A minibinder series against a lumazine-binding protein from Alphaproteobacteria

A tryptophan on one of the target's helices marks the binding site, alongside strands that present nonpolar side chains and several charged ones. The target is a lumazine-binding protein from Alphaproteobacteria, possibly a single domain of it, and the binder is an 84-residue miniprotein. All structures here are computed models, and all binding outcomes are predicted from them rather than measured.

Target sequence: MKPLLMAALMLGFSLPATASDGPAHVVTKLFDGMRAGDGDAIRALVVPGAKLDRLKKDGTLHQGTFEKWAGWVDTLKPGQADEQVFGVRVLQASDDLATVWAPFQVLFDGELVGCGVNQITLAREATGWRILYGIDQPTSEDCLTFRERIEAGQTNIR

Starting binder: MFTITVEEFKNKAILNKGYSEEEADEILEKAKDAEVEFEEDGQKFKAIFKAEEGKIYLENVDEDWNDDILESLIVREFVKYVKK

This is the structural model for those sequences.
Amino acid sequence: MKPLLMAALMLGFSLPATASDGPAHVVTKLFDGMRAGDGDAIRALVVPGAKLDRLKKDGTLHQGTFEKWAGWVDTLKPGQADEQVFGVRVLQASDDLATVWAPFQVLFDGELVGCGVNQITLAREATGWRILYGIDQPTSEDCLTFRERIEAGQTNIR
Amino acid sequence: MFTITVEEFKNKAILNKGYSEEEADEILEKAKDAEVEFEEDGQKFKAIFKAEEGKIYLENVDEDWNDDILESLIVREFVKYVKK
Repeated sequence: MKPLLMAALMLGFSLPATASDGPAHVVTKLFDGMRAGDGDAIRALVVPGAKLDRLKKDGTLHQGTFEKWAGWVDTLKPGQADEQVFGVRVLQASDDLATVWAPFQVLFDGELVGCGVNQITLAREATGWRILYGIDQPTSEDCLTFRERIEAGQTNIR
Repeated sequence: MFTITVEEFKNKAILNKGYSEEEADEILEKAKDAEVEFEEDGQKFKAIFKAEEGKIYLENVDEDWNDDILESLIVREFVKYVKK
């Protein structure tokens, strides 16, 4: 009956939290939550009260929150709304501050309905990266042309 | 209250729905000052085209819908309105 305690201690070592998602993967999980119609998946990735804004091309700022967006996501059927990101870039300013630049296109009931750029700010907390703020702006281009330009390395919204 | 301009309506109709500029202008002319009610996912909406302002307003938005989706729904509903 001798070594049983040793085995238990070895199991307790598995760790840490070093396997946490990086900033870009948090943004991927956010849009996986939207795609699933799972507002709780979104709420888990953001700081409570985090703002989610849209800057329209005419200069109008629509101010919102991730909580209200998550509430809307809770009304969706799985797969009904689908935001796909591409050409994603990460600017990590420190061990605990990052920006994710995420061009996107949105499908609703399988129909492409819009595209633009997300700019998302994250902070690394003890439990991992969480979203502090998001803003997006739509482009005036057709979405195929926009995606081709972004994938070719351009960054500007037209 | 959510709103789009006539130009945003035309851009969405042309770029995402495949209309010509002439077709989009005809839709707006035929829907001039119309009020269109519709329902999506159990929510009721009322879209109001105020032609003098060059804007379409969407009333009774109870949740924070994705803007691109709302714009697409407005175009869909005004197209349905003029084709009835």

In the starting complex, binder W65, N66 and I69 surround that tryptophan, target W72. The binder's third helix also meets target R54, F108 and V113, while its first helix forms salt bridges with target K56 and E111. Each round mutates the current lead, initially the starting binder.

Round 1. The mutation is E to N at position 63, a loop residue with no steady target contact. In this binder, it is predicted to reduce binding sharply. The variant cannot be placed on the target with confidence, so contacts do not explain the loss. E63 is kept.

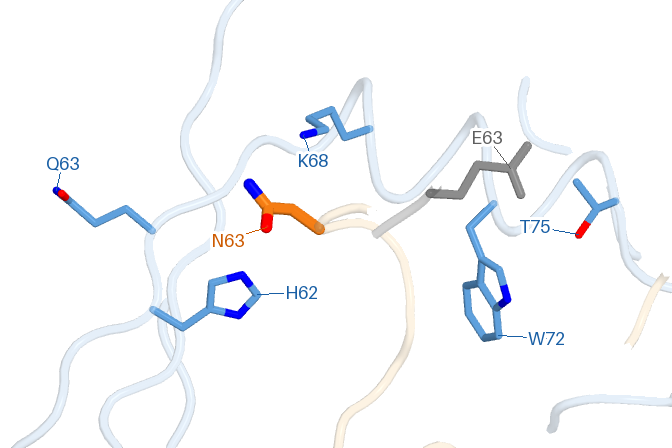
E to N at position 63, overlaid on the earlier design's pose near target K68 and W72, with the old side chain gray, the new one orange and target residues blue. Dashes in these pictures mark polar contacts in a single prediction; the text follows the consensus of the predictions, so the two can differ.

Round 2. The mutation is D to F at position 67 in the third helix, where the aspartate forms a salt bridge with target R54. Think of it as a large predicted upgrade to binding. F67 lies against target R54 and H62, whose flat groups probably offer an aromatic ring more than the charge pair provided. The variant becomes the current lead.

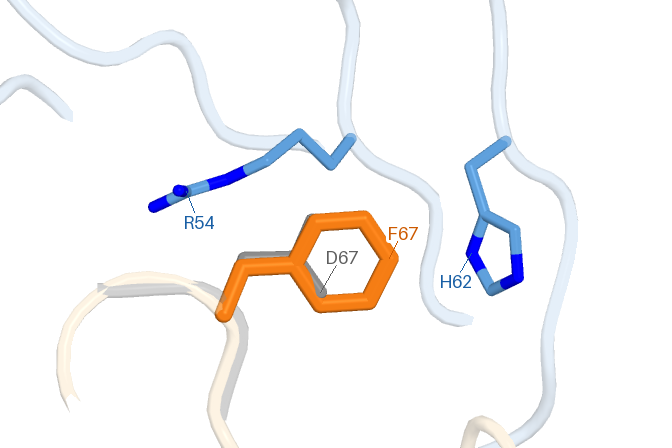
D to F at position 67, with target R54 and H62.

Round 3. The mutation is D to G at position 64, a loop residue resting on target K68. If it is introduced, binding is expected to improve. G64 only grazes target K68, W69 and W72, but binder E63 now forms a salt bridge with target K68. Glycine may let the loop settle into a shape that allows this pairing. The mutation is carried forward.

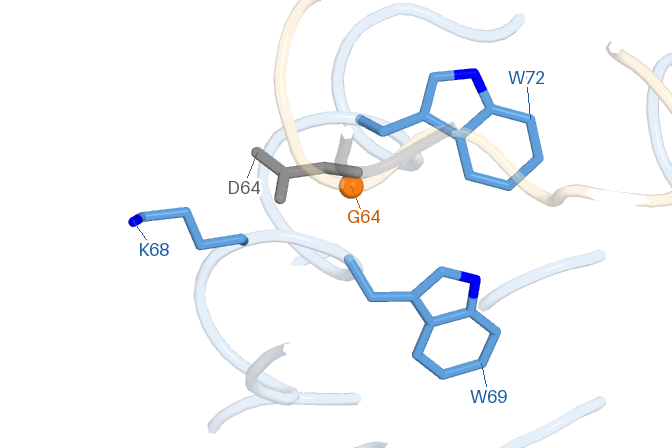
D to G at position 64, with target K68, W69 and W72.

Round 4. The mutation is L to K at position 15 in the first helix, where leucine contacts target E141 and D142. In this binder, it leaves predicted binding essentially unaltered. K15 hydrogen-bonds to the backbone of target T139, and binder N11 to that of target S140, perhaps just offsetting the lost packing. The current lead keeps L15.

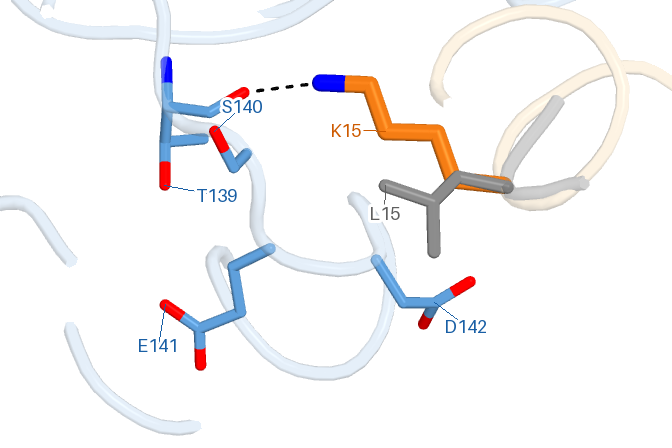
L to K at position 15, with target T139, S140, E141 and D142.

Round 5. Two mutations enter together, K to Q at position 12 and D to N at position 41. Binder K12, in the first helix, hydrogen-bonds to the backbone of target V113, and loop residue D41 to target Q80. Think of the pair as an upgrade to modelled binding. Both bonds persist, N41 adds one to the backbone of target T75, and binder N16 now meets target L112. The amide's ability to donate a hydrogen bond may help at position 41, although neither mutation is tested alone. Both join the current lead.

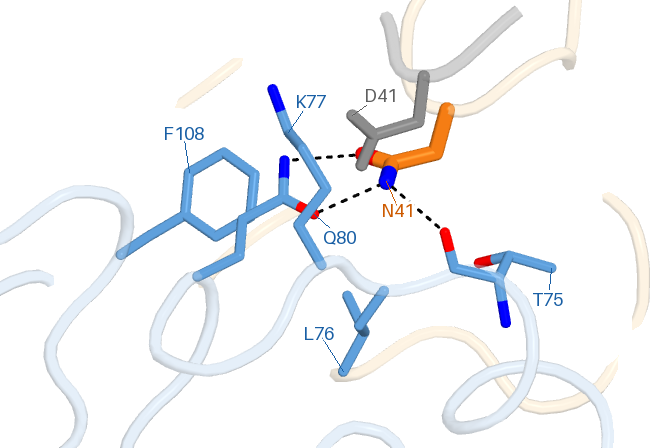
D to N at position 41, with target T75, L76 and Q80.

Round 6. The mutation is Q to M at position 12, replacing the hydrogen-bond partner of the target V113 backbone. If it is introduced, binding is predicted to stay about the same. M12 instead packs against that valine, and binder E40 gains a hydrogen bond to target Q80, so the exchanges apparently balance. Q12 stays.

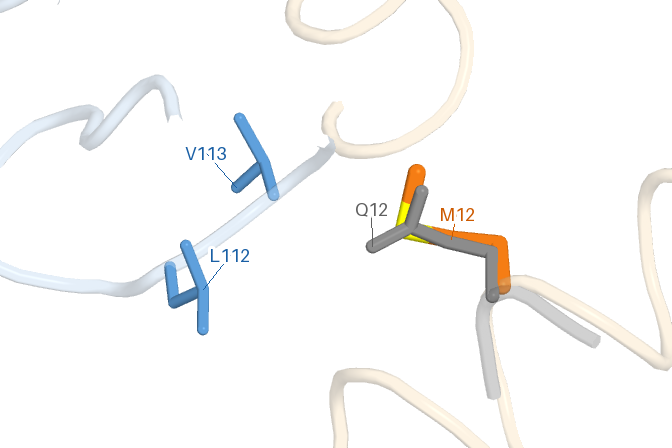
Q to M at position 12, with target L112 and V113.

Round 7. The mutation is N to G at position 16 in the first helix, where asparagine lies against target L112 and V113. In this binder, it reduces predicted binding. G16 makes only glancing contact with target E111 and L112. Lost packing is the likely cause, and glycine may also loosen the helix. N16 is retained.

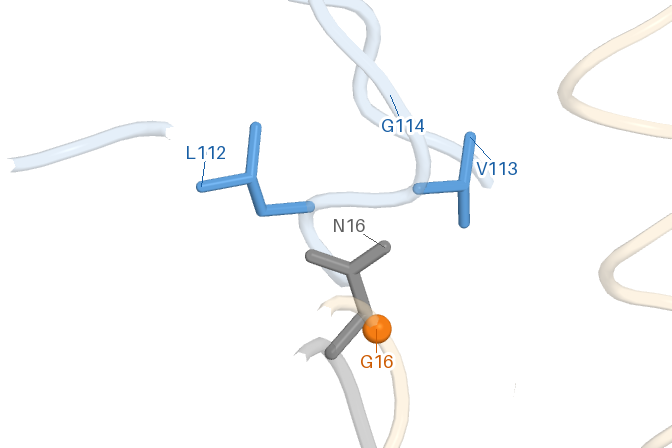
N to G at position 16, with target L112, V113 and G114.

Round 8. The mutations are E to D at position 8 and F to N at position 67. Binder E8 pairs with target K56 close to the like-charged target D58, while F67 covers target R54 and H62. Think of the combination as a predicted downgrade to binding. D8 preserves the salt bridge, but N67 reaches only target R54. Losing the ring is a plausible cause given round 2, though the effects are not separated. Neither mutation is kept.

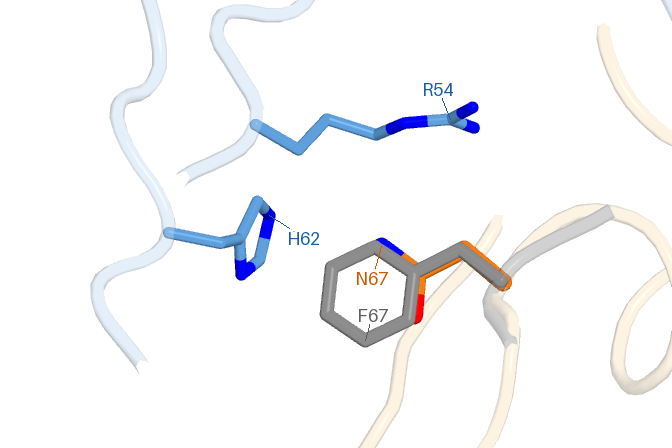
F to N at position 67, with target R54 and H62.

Round 9. The mutations are N to Q at position 11, which brushes target S140, and N to Y at position 16, which contacts target L112 and V113. If both are introduced, binding is expected to remain much the same. Y16 extends its contacts to target G114 and C143, Q11 hydrogen-bonds to target K57, and binder E8 loses its salt bridge with target K56. Gains and losses may cancel, and the current lead stands.

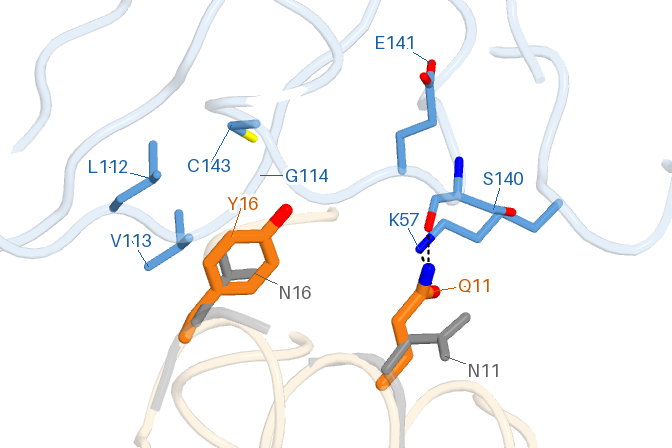
N to Y at position 16 and N to Q at position 11, with target K57, L112, V113, S140 and C143.

Round 10. The mutations are Q to E at position 12, bonded to the target V113 backbone, and W to F at position 65, a loop residue against target W72. In this binder, they greatly reduce computed binding. F65 still meets the tryptophan, but E12 loses the hydrogen bond and scarcely reaches the valine. Glutamate cannot donate such a bond or pack as methionine does, and the smaller ring may also contribute. Both are set aside.

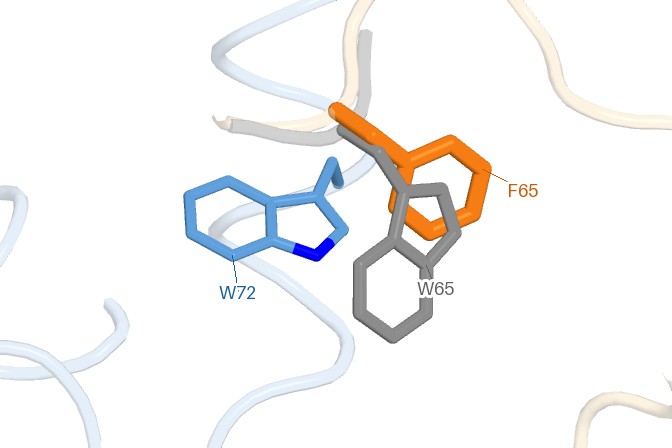
W to F at position 65, with target W72.

Round 11. The mutation is W to V at position 65, again replacing the ring that rests on target W72. Think of it as a downgrade to predicted binding. V65 maintains the contact, and binder L73 meets target F108, but a small branched side chain probably covers the tryptophan less well. W65 remains.

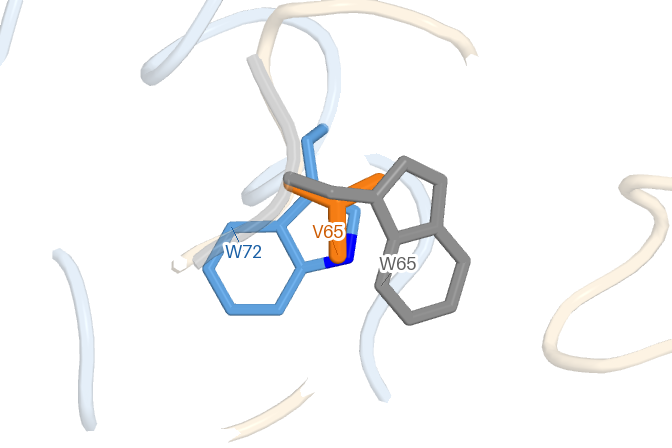
W to V at position 65, with target W72.

Round 12. The mutation is D to W at position 68 in the third helix, where aspartate forms a salt bridge with target R54 and touches target V113 and G114. If it is introduced, binding is predicted to weaken. W68 adds contacts with target F104, C115 and P138 but loses the arginine altogether, a cost the bulky ring apparently fails to repay. D68 is kept.

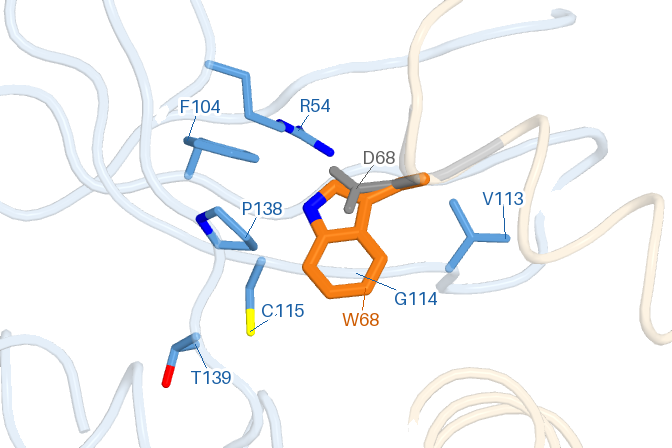
D to W at position 68, with target R54, F104, C115 and P138.

Round 13. The mutation is D to F at position 68, replacing the same partner of target R54, V113 and G114. In this binder, it does not appreciably alter predicted binding. F68 reaches the same patch as tryptophan while still lying against target R54, which may be enough to compensate for the salt bridge. The current lead is unchanged.

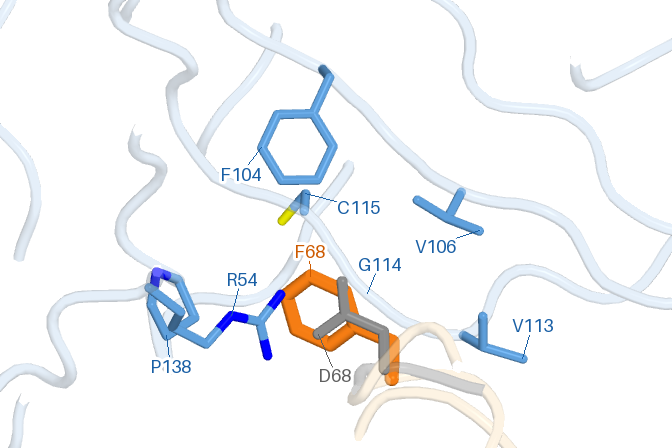
D to F at position 68, with target R54, F104, V113 and P138.

Round 14. The mutations are L to D at position 15, which touches target D142, and N to D at position 16, which touches target L112 and V113. Think of them as a downgrade to modelled binding. D15 stays against target D142, while D16 retains only target V113. Added negative charge near an acidic target loop and reduced packing could both be responsible. Neither is carried forward.

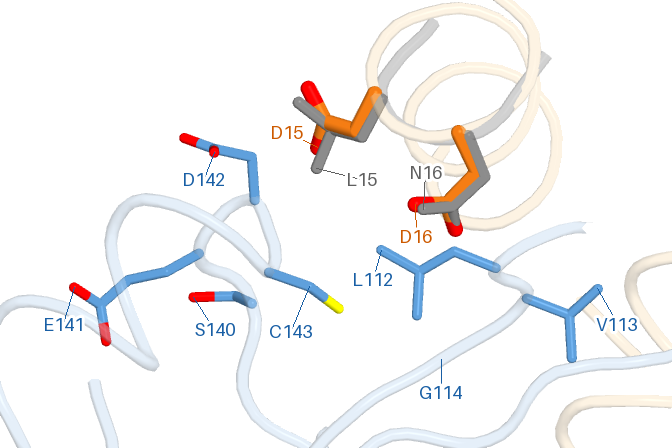
L to D at position 15 and N to D at position 16, with target L112, V113, E141 and D142.

Round 15. The mutations are N to T at position 16 and S to L at position 72 in the third helix. Both original residues contact target V113, and N16 also meets target L112. If the pair is introduced, binding is expected to weaken greatly. T16 loses target L112, while binder L72 gains target F108. Leucine may crowd the interface and threonine may suit the helix poorly, but the contacts alone do not explain so large a drop. The current lead is retained.

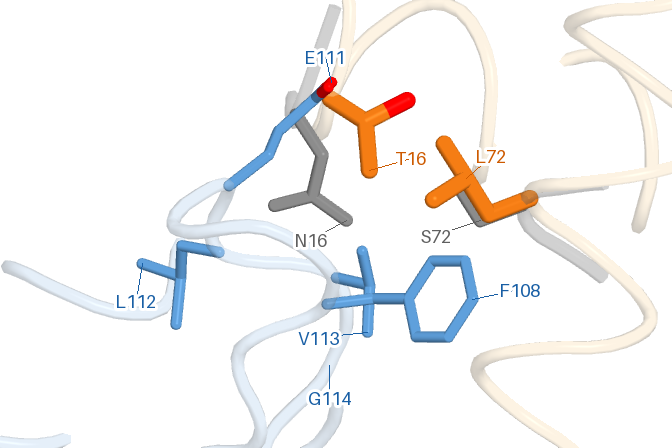
N to T at position 16 and S to L at position 72, with target F108, L112 and V113.

Round 16. The mutations are N to S at position 11, which skims target S140, and G to T at position 64, which skims target K68, W69 and W72. In this binder, they are predicted to reduce binding severely. S11 has no steady contact, and T64 packs against target K68 in place of binder E63. Binder E8 loses its salt bridge with target K56, while binder E71 gains one with target K57. A loop that favors glycine would fit this result and round 3, although the mutations are not separated. Neither is adopted.

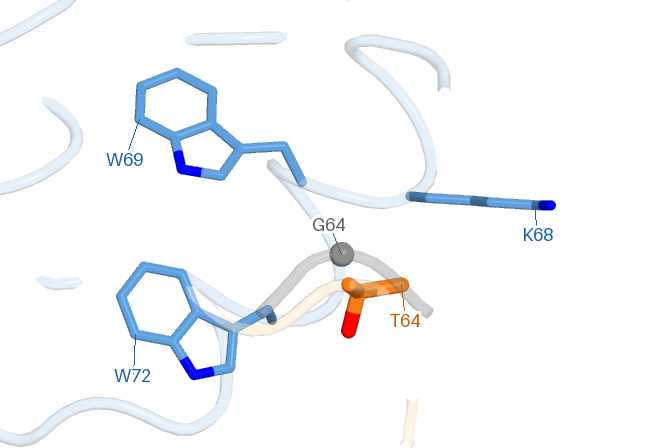
G to T at position 64, with target K68, W69 and W72.

The best design overall is the lead from round 5, which carries Q12, N41, G64 and F67. It is predicted to bind far better than the starting binder, and its interface is modelled with confidence.

Final binder: MFTITVEEFKNQAILNKGYSEEEADEILEKAKDAEVEFEENGQKFKAIFKAEEGKIYLENVDEGWNFDILESLIVREFVKYVKK

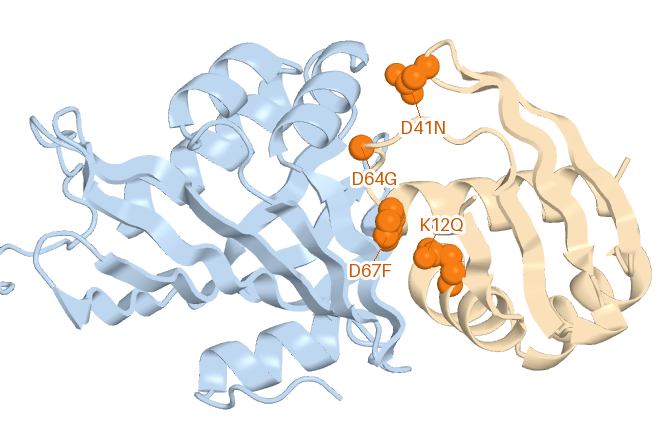
The whole final complex, with the target pale blue, the binder pale orange and side chains that differ from the start as orange spheres.

Against this target, the predictions favor an aromatic ring at binder position 67 for target R54 and H62. They also favor a loop with glutamate at 63 and glycine at 64 beside target K68, followed by tryptophan at 65 against target W72. Binder I69 supplies nonpolar contact with target W72, V106 and F108, though it is never varied. Along target L112 and V113, position 16 benefits from a side chain that reaches both, as asparagine does, and position 12 accepts glutamine or methionine. Asparagine at 41, facing target T75 and Q80, is favored together with Q12. Position 68 takes aspartate or phenylalanine, both of which stay in contact with target R54.

The predictions disfavor binder N63, G16, V65 and W68 individually. They also disfavor D8 with N67, E12 with F65, D15 with D16, T16 with L72, and S11 with T64, although that evidence applies only to the pairs.